# Designing a minibinder for a carboxypeptidase regulatory-like domain

A binder at this site had to cover two kinds of surface: a sheet face mixing aromatic, aliphatic and charged side chains, and neighbouring loops offering phenylalanine rings and backbone hydrogen-bonding groups. The chemical problem was to bury the nonpolar parts without leaving polar groups short of partners. The target was a carboxypeptidase regulatory-like domain-containing protein from the PVC group, possibly just one domain of it. All structures and binding effects described here came from computation, not experiment.

Target sequence: MINRNLLLAVSFVIATGCSSSGPEPSHLSGKVTFKGQPVPAGYISFEPDLTVGGQIKVLQIKDGVFDSAKEVPSPESEPGLRPGTYQIRIAGFDGKRIPFFGQGKQIFNELEDTYTVPAGQSTHDFVVPESAGENVKIQRTADT

Starting minibinder, 69 residues: QDYDDIIVYFEYEGKEWVLFFEGDKLIIESEDEVFTFTEEDDLDIYIVGDYFYIFYNGNASRFRRRRRQ

In the starting model, the binder's first strand paired with the backbone of target T141, and its fifth with that of target F100. Its fifth, sixth and seventh strands lay against the sheet face, around target Y43 and V58. Each variant was made from the best design so far, called the template, and compared with it. All changes were in the binder.

## V48M

V48M was expected to hurt binding. On the fifth strand, V48 had packed against target Y43 and E110, whereas the methionine variant could not be placed reliably on the target. Valine is compact and favors strands, so a longer, more flexible side chain may have fitted poorly.

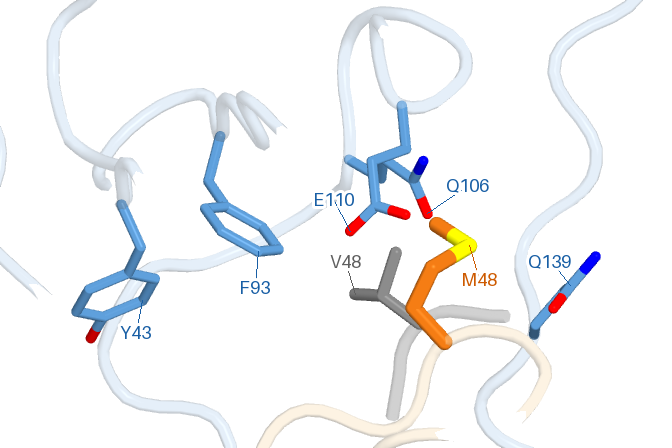
V48M near target Y43, F93 and E110, with the old side chain gray, the new one orange and target residues blue. Here and below, any dashes link polar atoms that lie close in one sampled model; the text goes by what most predictions agree on, which may be fewer bonds.

## L26I and V48Q

Together, L26I and V48Q were predicted to diminish binding sharply. L26, on the third strand, had rested on target F100, and V48 on target Y43 and E110. No dependable model of the new complex emerged. Glutamine, like methionine, lengthened position 48, but its effect could not be separated from that of L26I.

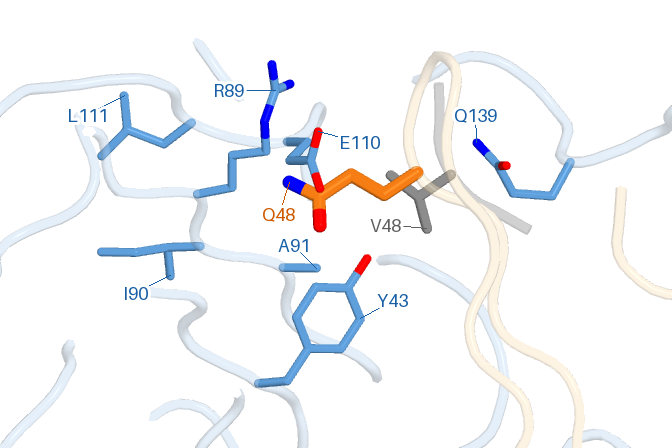
V48Q with target Y43, R89, E110 and Q139.

## I7L

The predicted effect of I7L was neutral. I7 had paired its backbone with target T141 and packed on target A142; leucine instead packed on target F101 and T141. Elsewhere, binder L43 gained contact with target F100, while binder Y3 and I6 lost target F101. Gains and losses apparently balanced, and the template was retained.

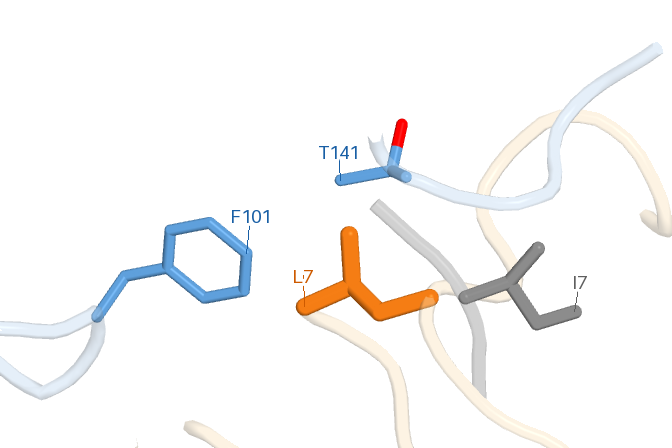
I7L beside target F101 and T141.

## T38F

The T38F variant was expected to be a much weaker binder. T38 sat in a loop and only grazed target F100, and with phenylalanine the binding arrangement became uncertain. So faint a contact did not explain the result, although a bulky ring might have disturbed the loop.

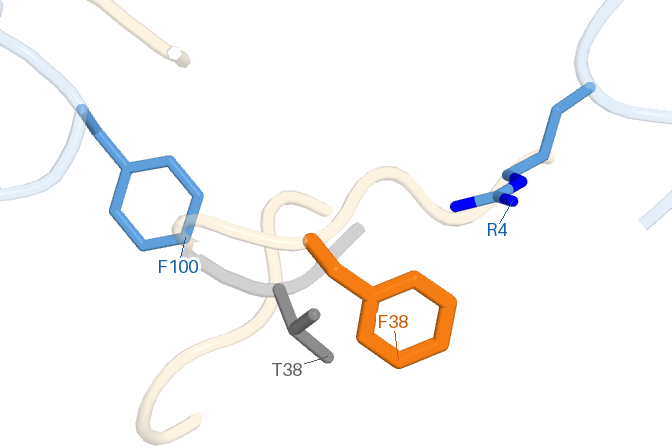
T38F near target R4 and F100.

## D44S

D44S had a negative predicted effect. On the fifth strand, D44 had packed on target G102 and hydrogen-bonded to its backbone. The serine variant gave no trustworthy complex. Serine can also form hydrogen bonds, but it is shorter and uncharged, and may have been unable to replace the carboxylate.

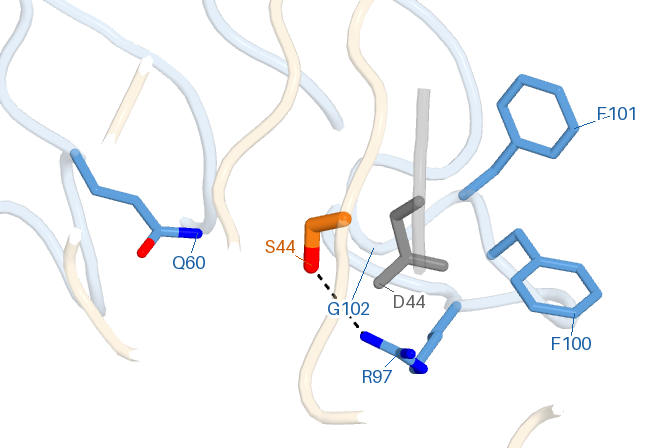
D44S among target Q60, R97 and G102.

## D24E

D24E was expected to leave binding about the same. Both acids barely reached target F100 from this loop, and the loss of some packing elsewhere, including binder Y51 on target R89, made little difference. A conservative change at the rim seemed tolerable, but it was not kept.

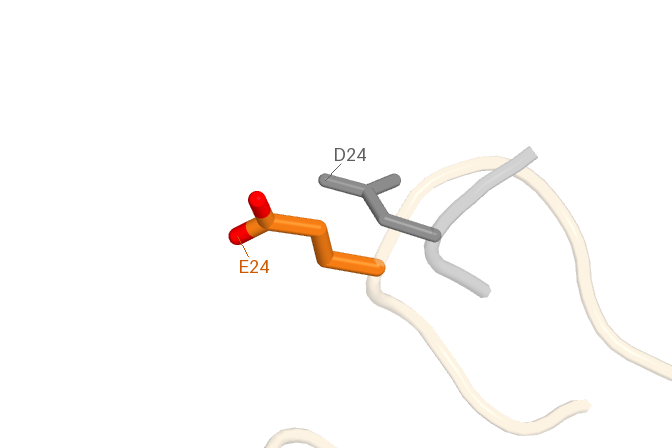
D24E, with no target residue close enough to be drawn.

## N59F

N59F was predicted to diminish binding greatly. N59, at the start of the seventh strand, had only brushed target V72, and the variant's position on the target was unresolved. The contacts offered no explanation, though asparagine suits tight turns, and phenylalanine may have strained the one nearby.

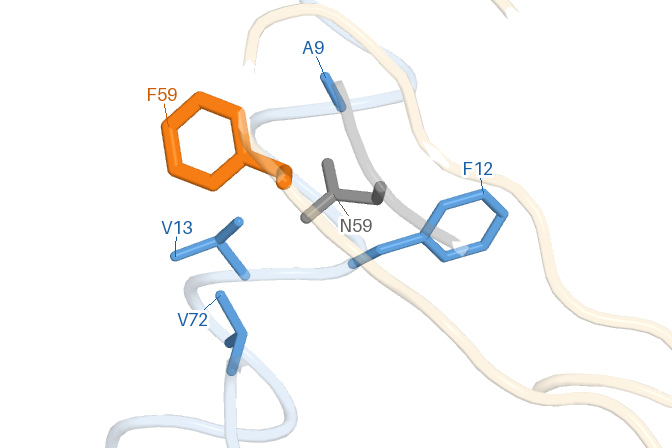
N59F with target F12, V13 and V72.

## K25A

For K25A, the predicted effect was negligible. Lysine and alanine alike made only marginal contact with target F100 from the third strand, and no other contacts changed. The long, charged side chain evidently contributed little, and the template stayed as it was.

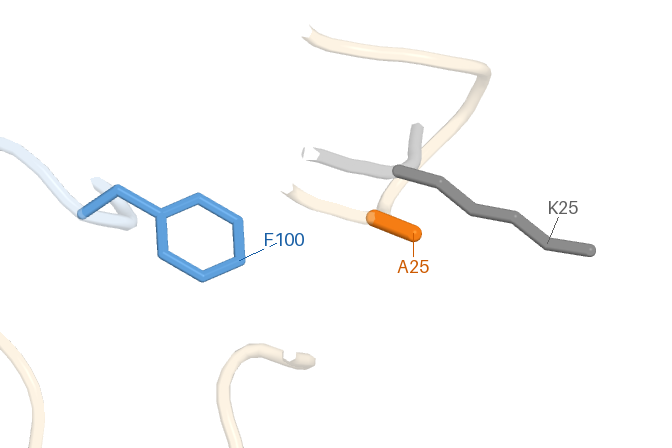
K25A near target F100.

## E39A

E39A was expected to hurt badly. From its loop, E39 had packed against target P99 and F100; with alanine, the complex could not be modelled with confidence. Glutamate's methylene groups can cover nonpolar rings while its charge stays in water, and alanine was probably too short to do so.

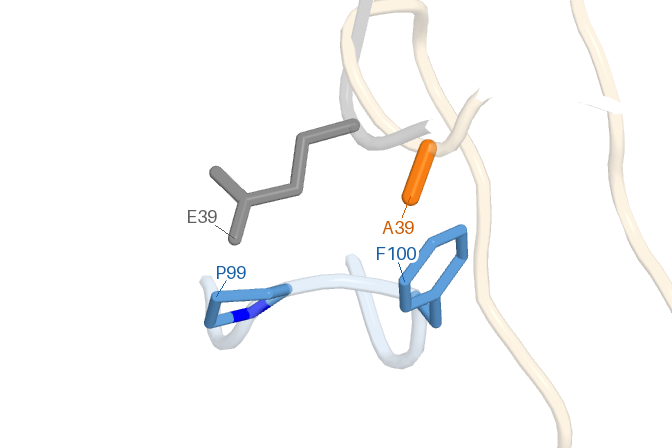
E39A beside target P99 and F100.

## Y3P and D41H

The predicted effect of Y3P with D41H was strongly negative. Both lay in loops: Y3 had packed on target F101 and hydrogen-bonded to the backbone of target P99, while D41 had formed a salt bridge with target R4. The new placement was doubtful. Proline removed an aromatic ring and a hydrogen-bond donor, and histidine removed a negative charge, so either could have been responsible.

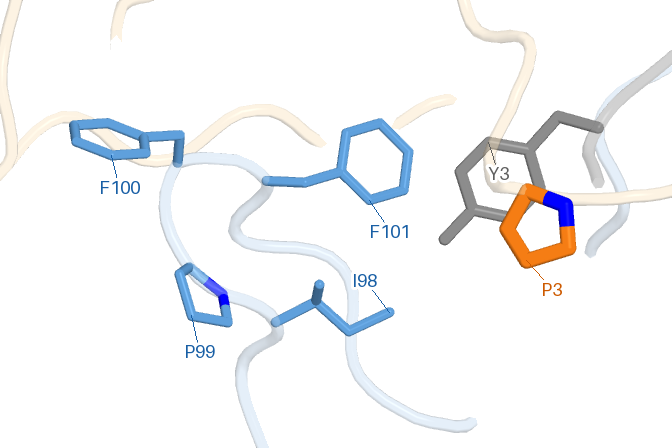
Y3P with target I98, P99, F100 and F101.

## Y3L and D5S

With Y3L and D5S, the design was expected to be a weaker binder. Leucine kept position 3 hydrophobic but lacked the ring and hydroxyl that had engaged target F101 and P99. Serine, in the same loop, could not reproduce D5's salt bridge to target R140. No reliable structure was available to show which loss mattered more.

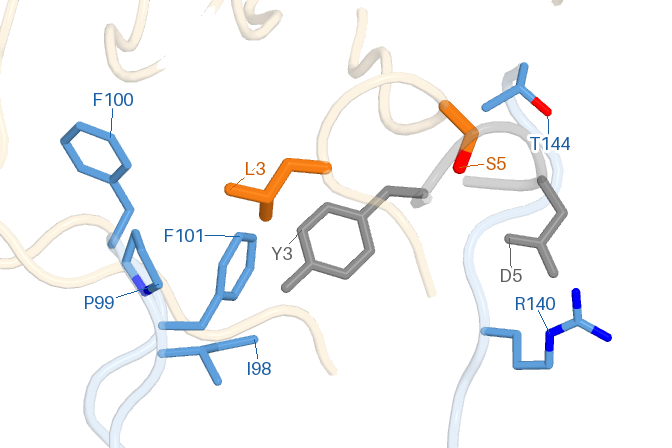
Y3L and D5S near target P99, F101 and R140.

## R66H

R66H was predicted to diminish binding. R66, near the binder's C terminus, had scarcely touched target D143, and the histidine variant had no well-defined binding mode. Arginine may have supplied a longer-range attraction to that acid, but the direct contacts did not account for the outcome.

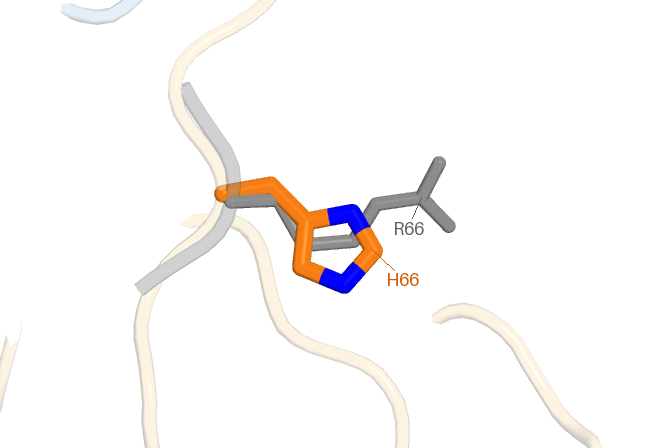
R66H, with no target residue near enough to appear.

## A60G

A60G was predicted to boost binding substantially. On the seventh strand, A60 had packed against target V58, which glycine hardly touched. Elsewhere, binder D44 gained a hydrogen bond to target Q60, binder V48 reached target Q139, and binder F55 reached target L59. Packing of binder F35 on target R4 and binder Y51 on target R89 was lost.

Glycine usually destabilizes strands, but removing one methyl group here may have let the neighbouring strands settle more favorably against the target. This variant became the template.

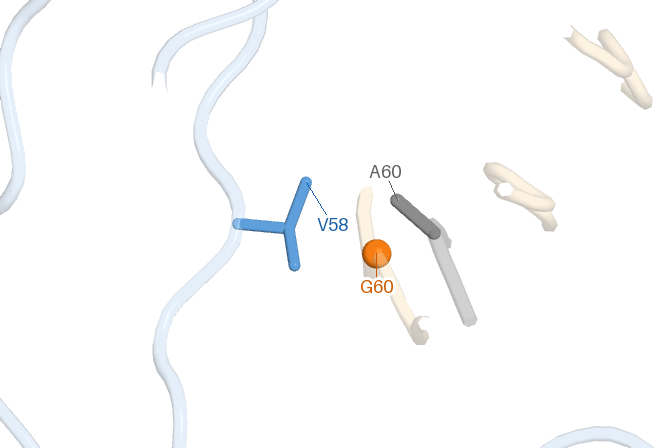
A60G opposite target V58.

## L43F

L43F was expected to hurt considerably. L43, on the fifth strand, had made only glancing contact with target R97 and F100, and the variant could not be positioned with any certainty. The larger, rigid ring may have crowded the target loop or the binder's own core.

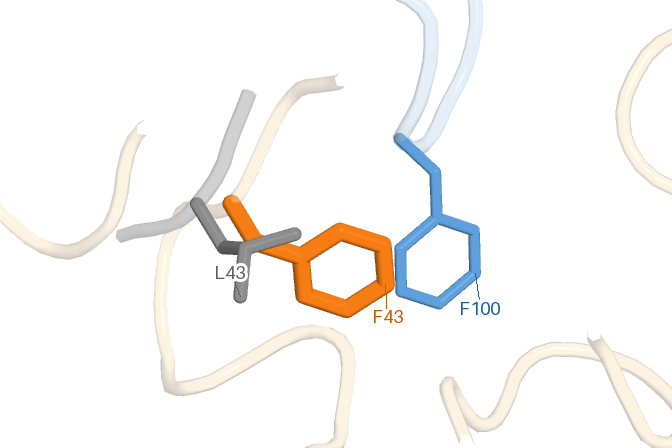
L43F beside target F100.

## F21M and F55Y

Combining F21M and F55Y gave what was expected to be a far weaker binder. On the second strand, methionine kept F21's packing against target F100 and F101. On the sixth, F55 had nestled among target Y43, V58, L59 and Q60, but tyrosine left that patch and merely skimmed target P73 and S74. The binder shifted, and its I7 lost backbone pairing with target D143. A hydroxyl group with no room or partner was a plausible cause, although F55Y was not tested alone.

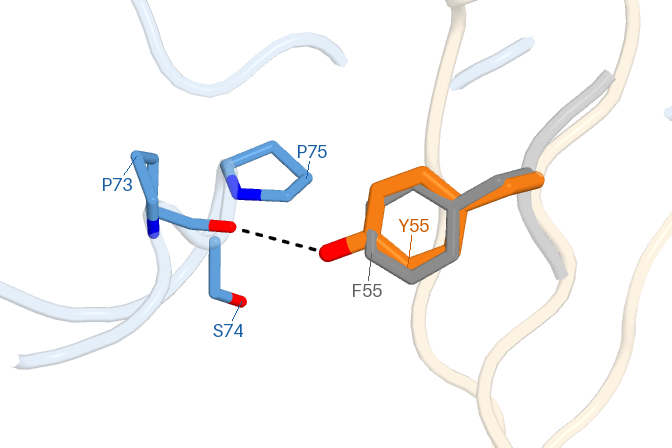
F55Y with target P73, S74 and P75.

## D44L and Y46F

D44L and Y46F, both on the fifth strand, had a large negative predicted effect. In this template, D44 had hydrogen-bonded to target Q60, formed a salt bridge with target R97 and packed on target G102; leucine made only faint contacts. Phenylalanine at 46 kept tyrosine's packing on target Y43, F93 and G102, but exchanged target Q103 for G42. Together with D44S, this suggested that the carboxylate mattered, though losing the tyrosine hydroxyl may also have contributed.

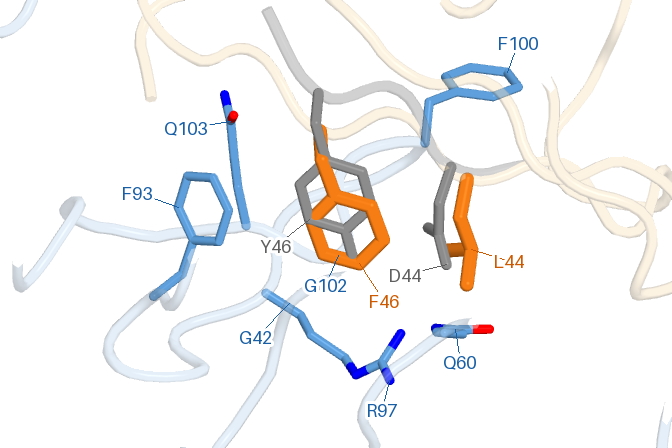
D44L and Y46F among target Q60, F93, R97 and Q103.

## D24G and L26I

The pair D24G and L26I was expected to help. Position 24 remained at the fringe of target F100, while I26 packed on both target F100 and F101, where leucine had packed only on F100. Binder V8 and L43 gained packing on target D143 and F100, respectively, and binder G58 gained a backbone hydrogen bond with target V72. Binder Y3 lost its bond to target P99.

Glycine may have relaxed the loop, and β-branched isoleucine may have suited the strand, but neither was tested alone. Both changes entered the template. In hindsight, V48Q was the likelier problem in the earlier pairing with L26I, although that template was different.

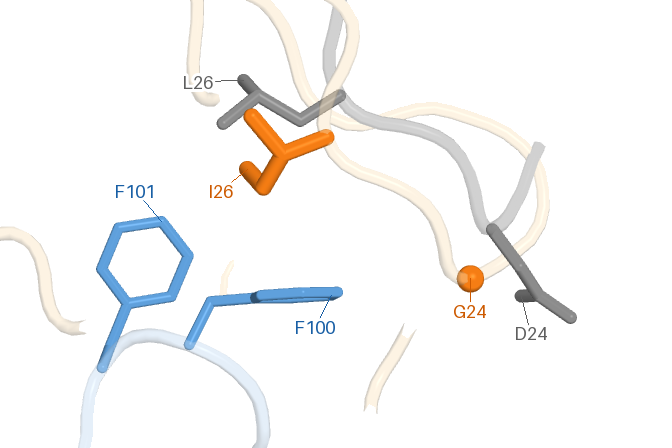
D24G and L26I near target F100 and F101.

## Y53M

Y53M was predicted to diminish binding markedly. On the sixth strand, methionine still packed against target Y43 and V58, as tyrosine had. However, binder V8 and I47 lost their packing on target D143 and T141, and binder G58 lost its backbone bond to target V72. The flat, rigid ring may have held the surfaces in an alignment that a flexible chain could not maintain.

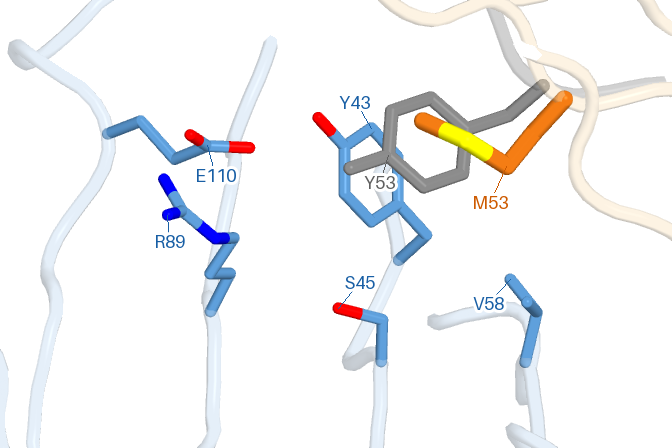
Y53M with target Y43, S45, V58 and R89.

## The final design

The best design carried D24G, L26I and A60G. Its interface was modelled with confidence, and it was expected to be a much stronger binder than the starting design.

Final sequence: QDYDDIIVYFEYEGKEWVLFFEGGKIIIESEDEVFTFTEEDDLDIYIVGDYFYIFYNGNGSRFRRRRRQ

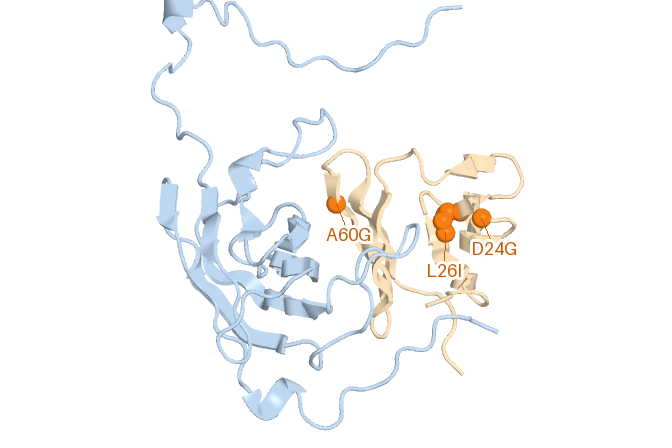
The whole final complex, with the target pale blue, the binder pale orange and side chains that differ from the start as orange spheres.

## What this target wanted from a binder

On the sheet face around target Y43 and V58, the predictions favored compact valine at binder position 48, aromatic tyrosine at 53 and glycine at 60. Binder F55 and Y46 also covered this face, and binder D44 supplied a polar partner for target Q60. The evidence for keeping F55 and Y46 came only from paired changes.

Around target P99, F100 and F101, the favored design offered nonpolar contact from binder Y3, F21, I26 and L43, along with the aliphatic portion of E39. Backbone hydrogen bonds tied binder I7 to target T141 and D143, binder I45 to target F100, and binder G58 to target V72. Binder positions 24 and 25 appeared more tolerant.

The predictions argued against lengthening binder position 48, shortening 39, or giving up the carboxylate at 44, the ring at 53 or the arginine at 66. They also disfavored phenylalanine at 38, 43 and 59, where a barely contacting residue did not mean there was room to fill.